# Mutations in a minibinder against a rhodanese domain-containing protein

The target was a rhodanese domain-containing protein from Neocallimastigaceae.

Target sequence: MGNLISGISNDDRISCEEYNEILKSNKPHVLIDVRPKGAFQAGALENAINIPKADLVDNVERIQDLLKKKAEEVNENEVPLYLICRSGITSSLSIPILKKQGIISKDVKGGLLEWKSKINPQFPI

Starting binder sequence: QKNFSAKTLKKMTMAREEMKELEDYYEQLMKLYKKVRGSDPKLAAKAAKFLRMIEADYKQLQKQLRALEQ

This is the structural model for those sequences.
Amino acid sequence: MGNLISGISNDDRISCEEYNEILKSNKPHVLIDVRPKGAFQAGALENAINIPKADLVDNVERIQDLLKKKAEEVNENEVPLYLICRSGITSSLSIPILKKQGIISKDVKGGLLEWKSKINPQFPI
Amino acid sequence: QKNFSAKTLKKMTMAREEMKELEDYYEQLMKLYKKVRGSDPKLAAKAAKFLRMIEADYKQLQKQLRALEQ
């Protein structure tokens, strides 16, 4: 736990407003929702791919393939990876987990609760 | 005891599962905080921030669960 959280910085997080601008501008990226499957099925951002935090290490190759395919689709060397969860706690703890696997990511600060509060009051959460 | 719809029961189960995850995070972070609070103030401060975030989120889930049980 100590080595995990010591590597988290404010530069690793974006606001809901910043993420909304990424969506509105159609900037290429991958979004992973790290909530349990049941929570994801109950309501999620349309572009999100569900990989629960507990499964991230087992899905490293899948995540790398998703990033590679998105980059190829837009003729770029790479695209950013964003993580989201309900409140921002699980997604922030997932950043250093993926970093240890060689995958750089950022999370959406405040998660879907803040998304509902600030961006889309009709979001089903 | 009330009979809950399948949709309500699913929401209650998800809230309890998230609360259990937060309890596990809290336990690990509290152990870390106690271990380093005298020797690594930057890491101790970071752990304390996570502990406060977990407490607030846990309270919100408890409130949600109580509302579903009404």

All structures and effects on binding were computed rather than measured.

## 1. Asp57Met

Predicted affinity decreased sharply with Asp57Met. On the binder's second helix, Asp57 had formed a salt bridge with target Arg86, hydrogen-bonded to target Ser87 and touched target Ile89. Methionine cannot reproduce those polar interactions, which may explain why the variant had no reliable binding pose. The starting design remained the parent sequence.

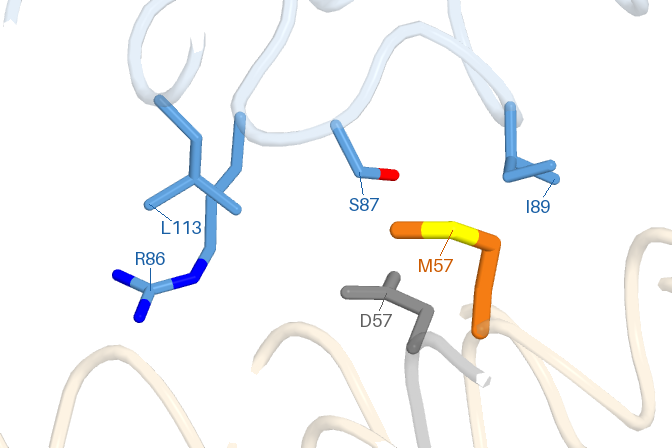
Asp57Met is shown near target Arg86, Ser87 and Ile89, with the old side chain gray, the new one orange and target residues blue. These views use one predicted model apiece and draw its polar contacts as dashes; the text follows the consensus of the predictions, so the two can differ.

## 2. Glu18Asp, Glu21Lys and Leu43Phe

Together, Glu18Asp, Glu21Lys and Leu43Phe were computed to be strongly unfavorable. On the first helix, Glu18 had paired with target Arg86, and Glu21 had grazed target Pro36 and Thr90. On the second, Leu43 had rested against target Ile5 and Ser6. The variant's placement was uncertain, and this comparison could not separate the mutations.

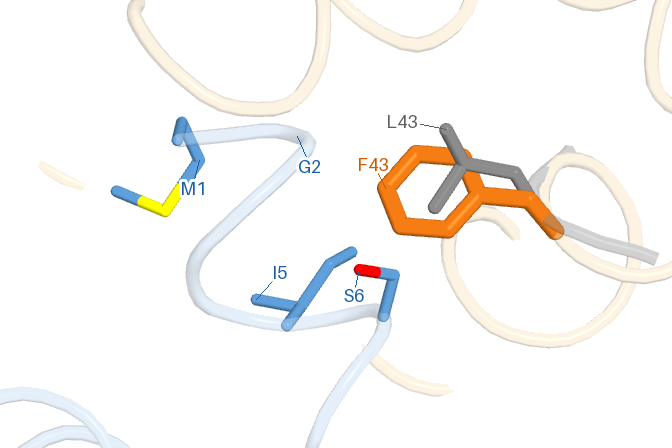
Leu43Phe is overlaid on the parent pose beside target Met1, Gly2, Ile5 and Ser6.

## 3. Lys46Gly

Lys46Gly was expected to hurt binding. From the second helix, Lys46 had hydrogen-bonded to the backbone of target Ile5, Ser6 and Ile8, whereas glycine only brushed Ile5. Binder Leu32 and Leu43 also lost contacts with this segment. The lysine probably helped secure the target's N-terminal region, and glycine may also have weakened the binder's helix.

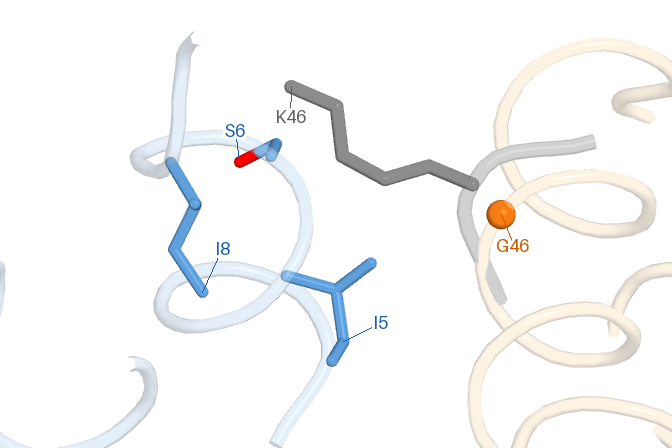
Lys46Gly is shown with target Ile5, Ser6 and Ile8.

## 4. Lys46Leu, Asp57Ser and Leu61Thr

The variant carrying Lys46Leu, Asp57Ser and Leu61Thr, all on the second helix, was far inferior by the score. Leu46 still met target Ile5 but made no backbone hydrogen bonds, and Ser57 scarcely reached target Arg86 and Ser87. New hydrogen bonds from binder Thr61 and Gln64 to target Arg86 apparently did not compensate.

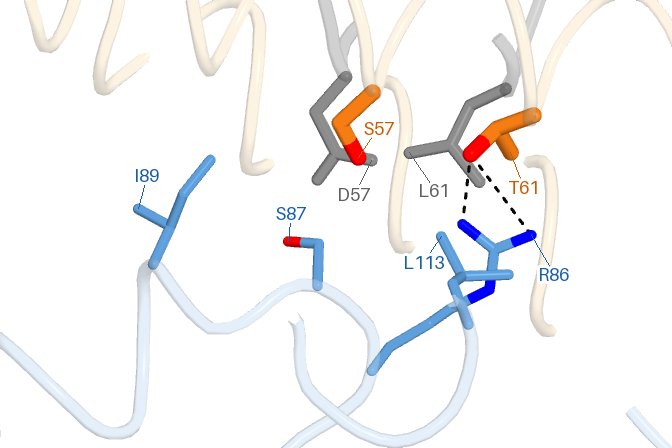
Asp57Ser and Leu61Thr are shown near target Arg86, Ser87 and Ile89.

## 5. Glu18Gln, Leu32Ser and Met53Gln

Predicted affinity was much lower with Glu18Gln, Leu32Ser and Met53Gln, and no dependable pose emerged. The mutations removed a charge paired with target Arg86, a first-helix leucine covering target Met1, Gly2 and Ile5, and a second-helix methionine against target Ile89. Any of these losses could have contributed.

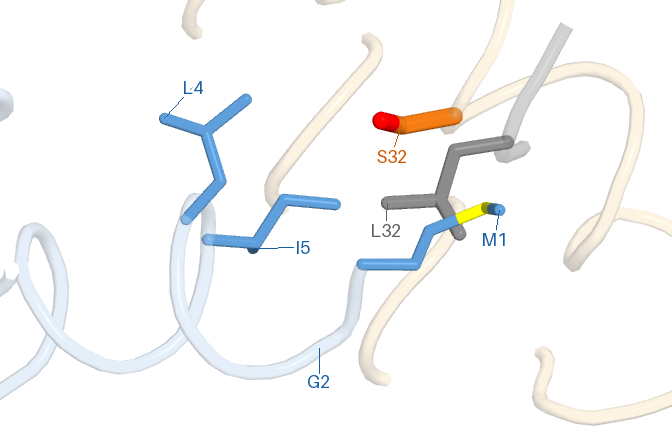
Leu32Ser appears beside target Met1, Gly2, Leu4 and Ile5.

## 6. Glu18Gln, Leu29Glu and Met53Glu

Combining Glu18Gln, Leu29Glu and Met53Glu was expected to hurt binding severely. Leu29, on the first helix, had contacted target Met1 and Ile5, while Met53 had met target Ile89. Glutamates would probably be costly to bury against these nonpolar groups, but the pose was uncertain and binder position 18 had also lost its charge.

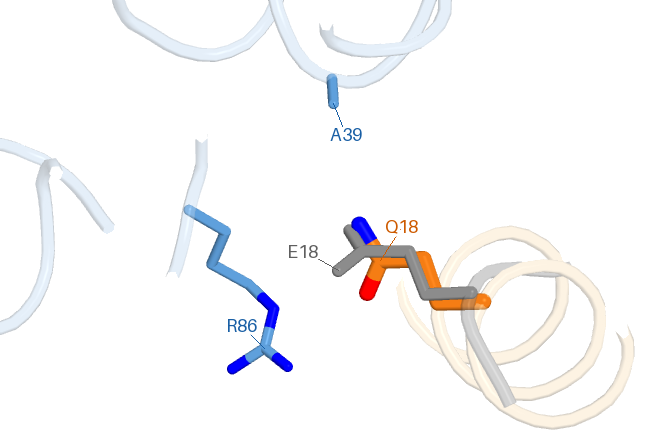
Glu18Gln is superimposed on the parent pose near target Ala39 and Arg86.

## 7. Ala47Leu, Asp57Asn and Gln60Leu

Ala47Leu, Asp57Asn and Gln60Leu jointly caused a large decrease in predicted affinity. On the second helix, Ala47 had only skimmed target Ile5, as Gln60 had target Arg86 and Leu113. Asparagine resembles aspartate but lacks the charge needed for the salt bridge to target Arg86. That loss was a plausible cause, although it was not isolated and the complex could not be modelled reliably.

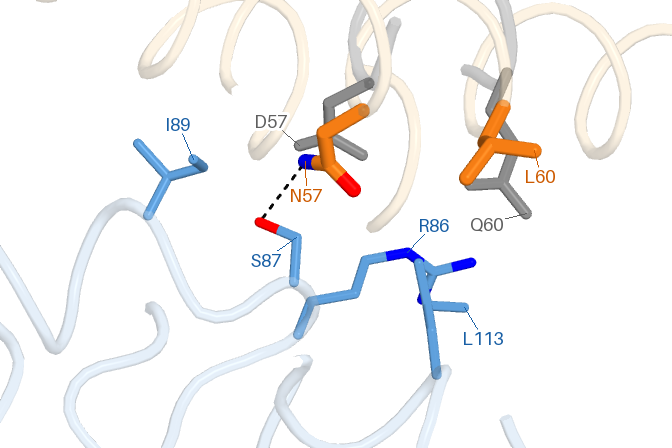
Asp57Asn and Gln60Leu are drawn with target Arg86, Ser87 and Leu113.

## 8. Leu22Gln, Gln28Asn and Lys46Glu

The set Leu22Gln, Gln28Asn and Lys46Glu was computed to be highly unfavorable. On the first helix, Leu22 had touched target Ile89 and Gln28 had touched target Met1. The first became polar and the second shorter, while Glu46 could not donate lysine's hydrogen bonds to the target backbone. Their separate effects were unknown, and the binding geometry was unresolved.

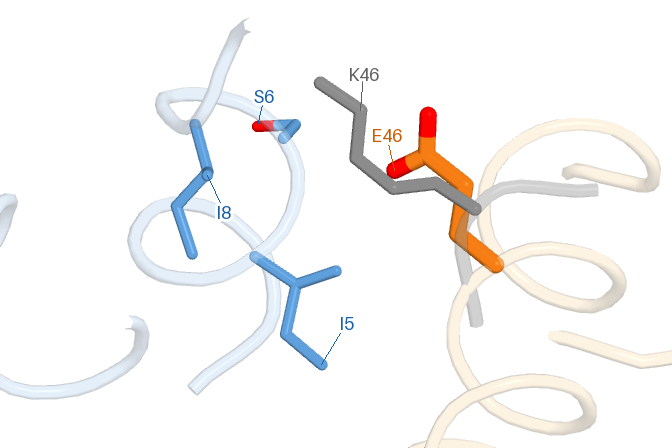
Lys46Glu is shown beside target Ile5, Ser6 and Ile8.

## 9. Glu21Lys

With Glu21Lys alone, predicted affinity was much lower and the pose was unreliable. This mutation could therefore have sufficed for the decrease in variant 2. The marginal contacts of Glu21 with target Pro36 and Thr90 did not explain so large an effect.

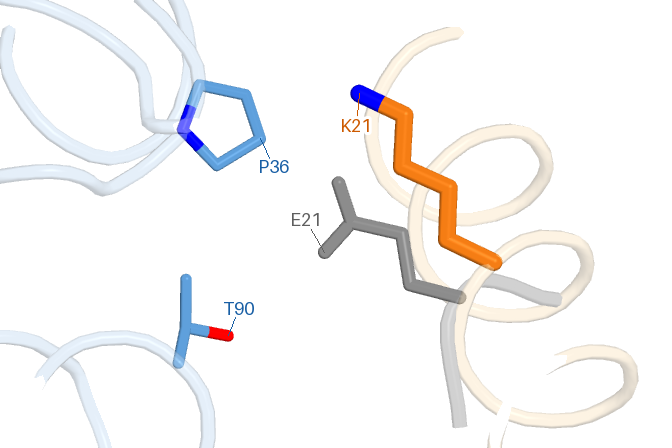
Glu21Lys appears with target Pro36 and Thr90.

## 10. Phe50Glu

Phe50Glu was far inferior to the parent sequence by the score. The aromatic ring had projected from the second helix onto target Ile5, Ile8 and Leu93. A carboxylate probably suited this hydrophobic patch poorly, consistent with the lack of a well-defined pose.

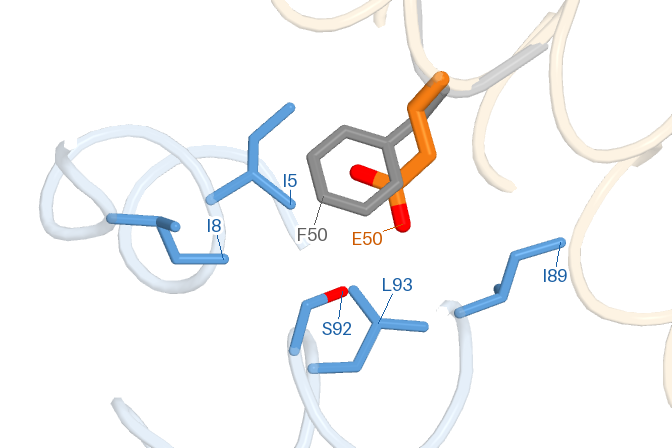
Phe50Glu is overlaid on the parent pose near target Ile5, Ile8 and Leu93.

## 11. Leu22Glu, Asp57Glu and Gln60Tyr

Predicted affinity decreased greatly with Leu22Glu, Asp57Glu and Gln60Tyr. A charge replaced the leucine next to target Ile89, the acid facing target Arg86 and Ser87 grew longer, and a bulky ring was added near target Arg86. Retaining a negative charge at binder position 57 was not enough in this combination, which gave no trustworthy pose.

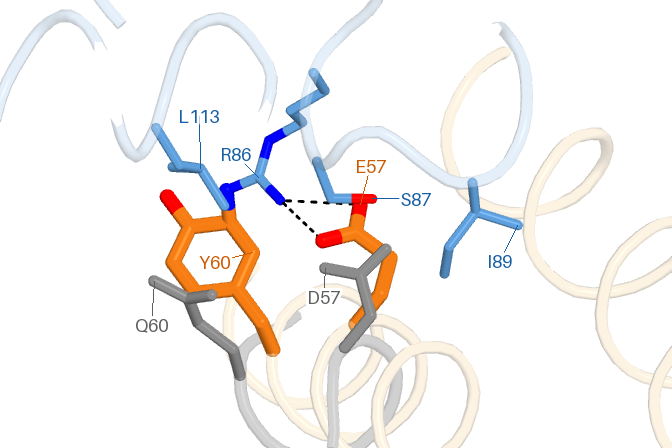
Asp57Glu and Gln60Tyr are shown with target Arg86, Ser87 and Ile89.

## 12. Lys10Arg, Tyr25Gln and Leu32Lys

The first-helix mutations Lys10Arg, Tyr25Gln and Leu32Lys were together computed to be unfavorable. Tyr25 had lain against target Lys53, Ile89 and Leu93, whereas Gln25 hydrogen-bonded to target Thr90. Lys32 retained contact with target Gly2 but not Met1 or Ile5, and binder Glu18 lost its salt bridge. Arg10 reached target Ala42, and binder Glu17 engaged target Pro36 and Gly38, but the lost hydrophobic packing may have outweighed these gains.

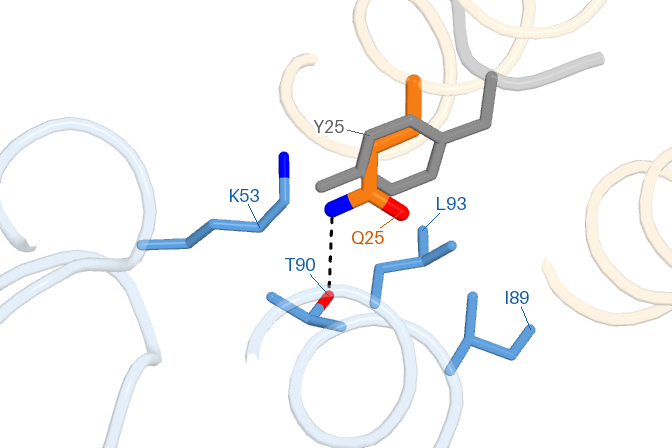
Tyr25Gln is drawn with target Lys53, Ile89, Thr90 and Leu93.

## 13. Leu61Lys

Leu61Lys was expected to hurt binding greatly. Leu61 had leaned against target Arg86, so lysine would bring a positive charge close to another. Repulsion was a reasonable explanation, although the variant could not be positioned well enough to confirm it.

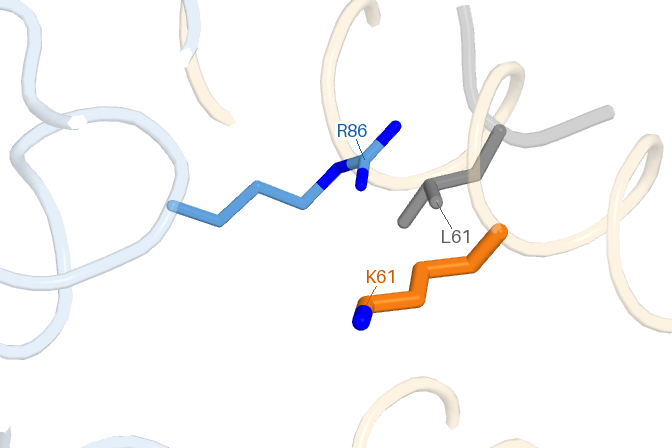
Leu61Lys is shown next to target Arg86.

## 14. Glu21Tyr

Predicted affinity was far lower with Glu21Tyr, and the pose was uncertain. Both a basic and an aromatic replacement had now been costly, suggesting a preference for glutamate's charge or smaller size. Its faint contacts with target Pro36 and Thr90 again offered no clear mechanism.

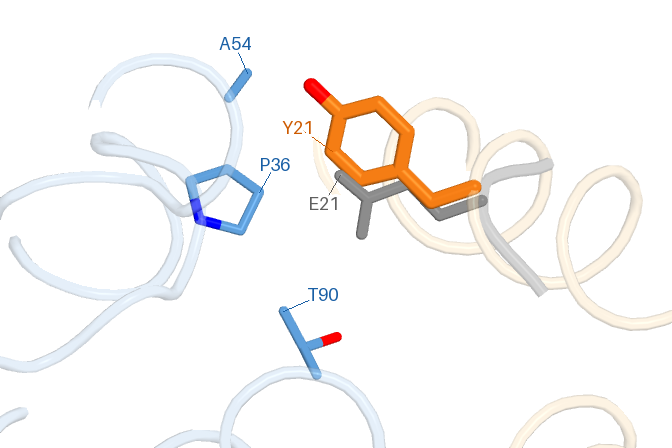
Glu21Tyr appears near target Pro36, Ala54 and Thr90.

## 15. Leu43Phe

Leu43Phe left predicted affinity essentially unchanged and was not carried forward. Phenylalanine kept the contact with target Ile5 and exchanged target Ser6 for Ile8. Binder Leu29 meanwhile shifted from target Met1 and Ile5 to Leu4 and Ile8. This nonpolar region seemed to accommodate the ring by rearranging, without net benefit.

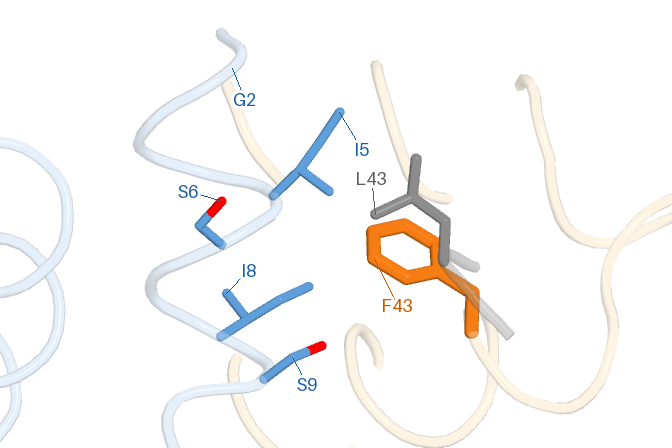
Leu43Phe is shown with target Ile5, Ser6 and Ile8.

## 16. Phe50Tyr

Predicted affinity increased with Phe50Tyr, and this variant became the parent sequence. The ring stayed against target Ile5 and Leu93, while the side chain gained a hydrogen bond to target Ser92. The added hydroxyl probably satisfied a polar group at the edge of the hydrophobic patch. This apparently outweighed the ring's lost contact with target Ile8 and those of binder Leu32 with target Met1 and Gly2.

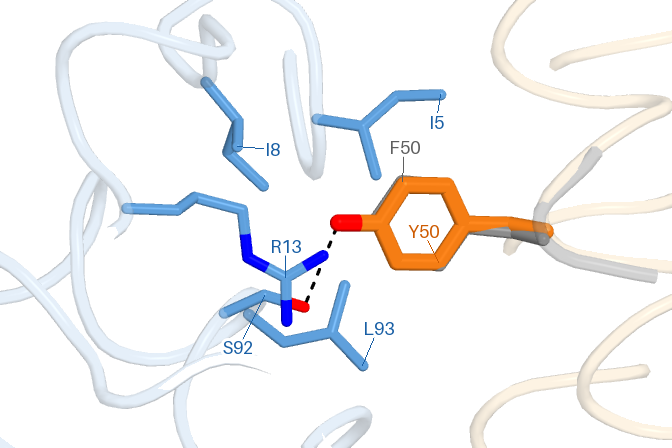
Phe50Tyr is drawn with target Ile5, Ile8, Ser92 and Leu93.

## 17. Met14Gly, Tyr25Leu and Gln28Glu

Adding Met14Gly, Tyr25Leu and Gln28Glu gave much higher predicted affinity, and all three first-helix mutations joined Tyr50 in the parent sequence. Met14 had contacted target Ala39 and Ala42, whereas Gly14 only grazed target Gly38 and Ala39. Leu25 kept target Leu93 but gave up tyrosine's contacts with target Lys53, Ile89 and Thr90. Glu28 met target Met1 more fully than glutamine had.

Elsewhere, binder Lys10 reached target Ala42, and binder Glu17 contacted target Pro36 and hydrogen-bonded to the backbone of target Gly38. Removing methionine's bulk may have let the helix settle closer, although no mutation was tested alone. The gain came despite losing the salt bridge from binder Glu18 to target Arg86 and the contact of binder Leu22 with target Ile89.

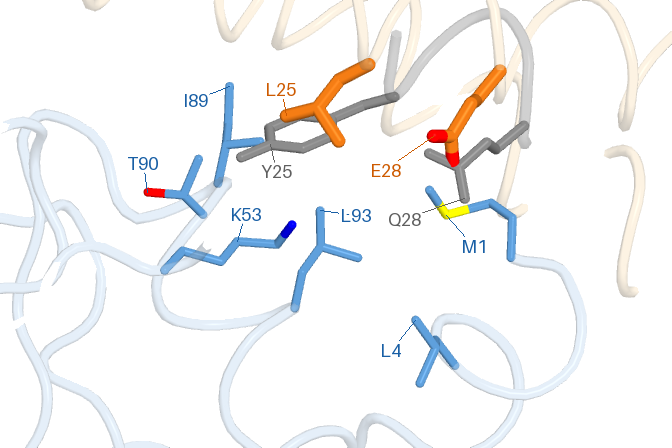
Tyr25Leu and Gln28Glu are shown near target Met1, Ile89, Thr90 and Leu93.

## 18. Lys10Arg, Leu32Phe and Gln60Arg

Lys10Arg, Leu32Phe and Gln60Arg were together computed to be roughly neutral, so the parent sequence was retained. Arg10 added a contact with target Gln41, Phe32 lost target Ile5, and Arg60 placed a positive charge near target Arg86. The effects may have cancelled, or each may have been small.

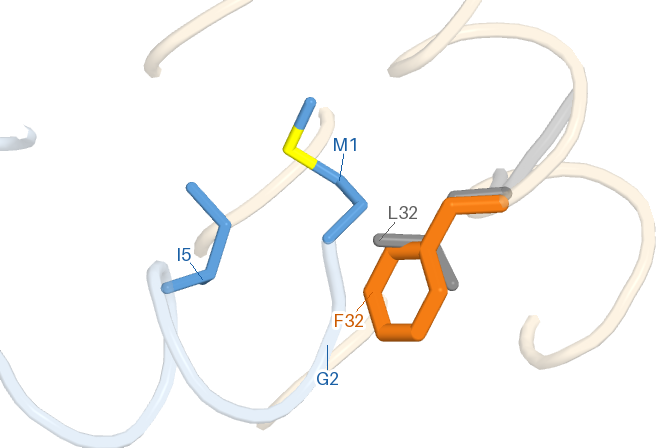
Leu32Phe appears beside target Met1, Gly2 and Ile5.

## 19. Gly14Met, Glu28Gln and Lys63Ala

The variant with Gly14Met, Glu28Gln and Lys63Ala was far inferior by the score and was not kept. The restored Met14 contacted target Gly38 and Ala39, while binder Lys10 lost target Ala42, binder Glu17 lost a hydrogen bond to the backbone of target Ala39, and binder Glu18 lost target Arg35. Gln28 still touched target Met1, and position 63 on the second helix had no consistent target contact in either form. This pattern supported a steric cost at position 14 without excluding effects of the charge changes.

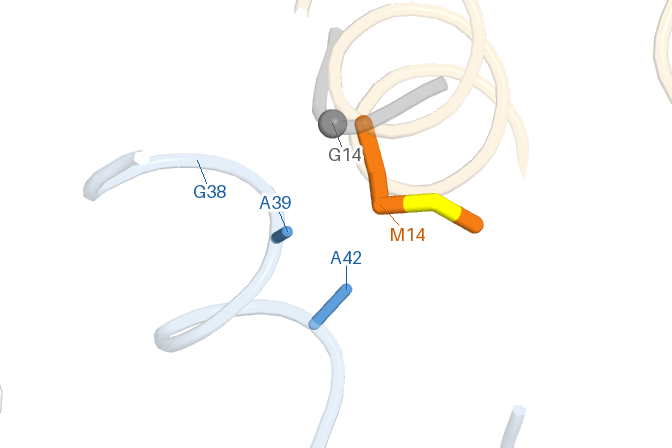
Gly14Met is shown with target Gly38, Ala39 and Ala42.

## Final design and interface preferences

The best design was variant 17, which carried Met14Gly, Tyr25Leu, Gln28Glu and Phe50Tyr. Its predicted affinity was far higher than that of the starting design, and its interface was modelled with confidence.

Final binder sequence: QKNFSAKTLKKMTGAREEMKELEDLYEELMKLYKKVRGSDPKLAAKAAKYLRMIEADYKQLQKQLRALEQ

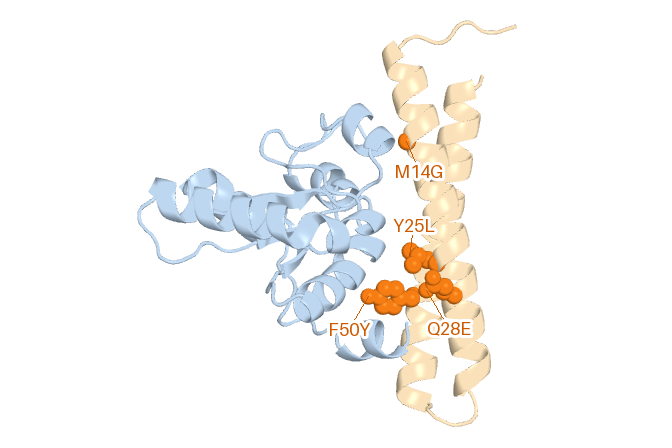
The final complex is shown with the target pale blue, the binder pale orange and side chains that differ from the start as orange spheres.

The predictions favored nonpolar side chains at binder positions 29, 32 and 43 around target Ile5, and at 25, 53 and 54 over target Ile89 and Leu93. Binder Tyr50 linked these patches and hydrogen-bonded to target Ser92, providing the only gain traced to a single mutation.

The favored polar anchors were binder Lys46, against the target's N-terminal backbone, and binder Asp57, against target Arg86 and Ser87, with the uncharged binder Leu61 alongside. Glutamate was preferred at binder position 21, although the reason was unclear. Evidence from combined mutations also favored glycine at position 14, possibly because it let binder Glu17 reach the backbone of target Gly38 and Ala39.

The predictions argued against removing these anchors, placing charges on the central hydrophobic patch, or introducing lysine at binder position 61. Enlarging binder Leu43 to phenylalanine was tolerated but brought no predicted advantage.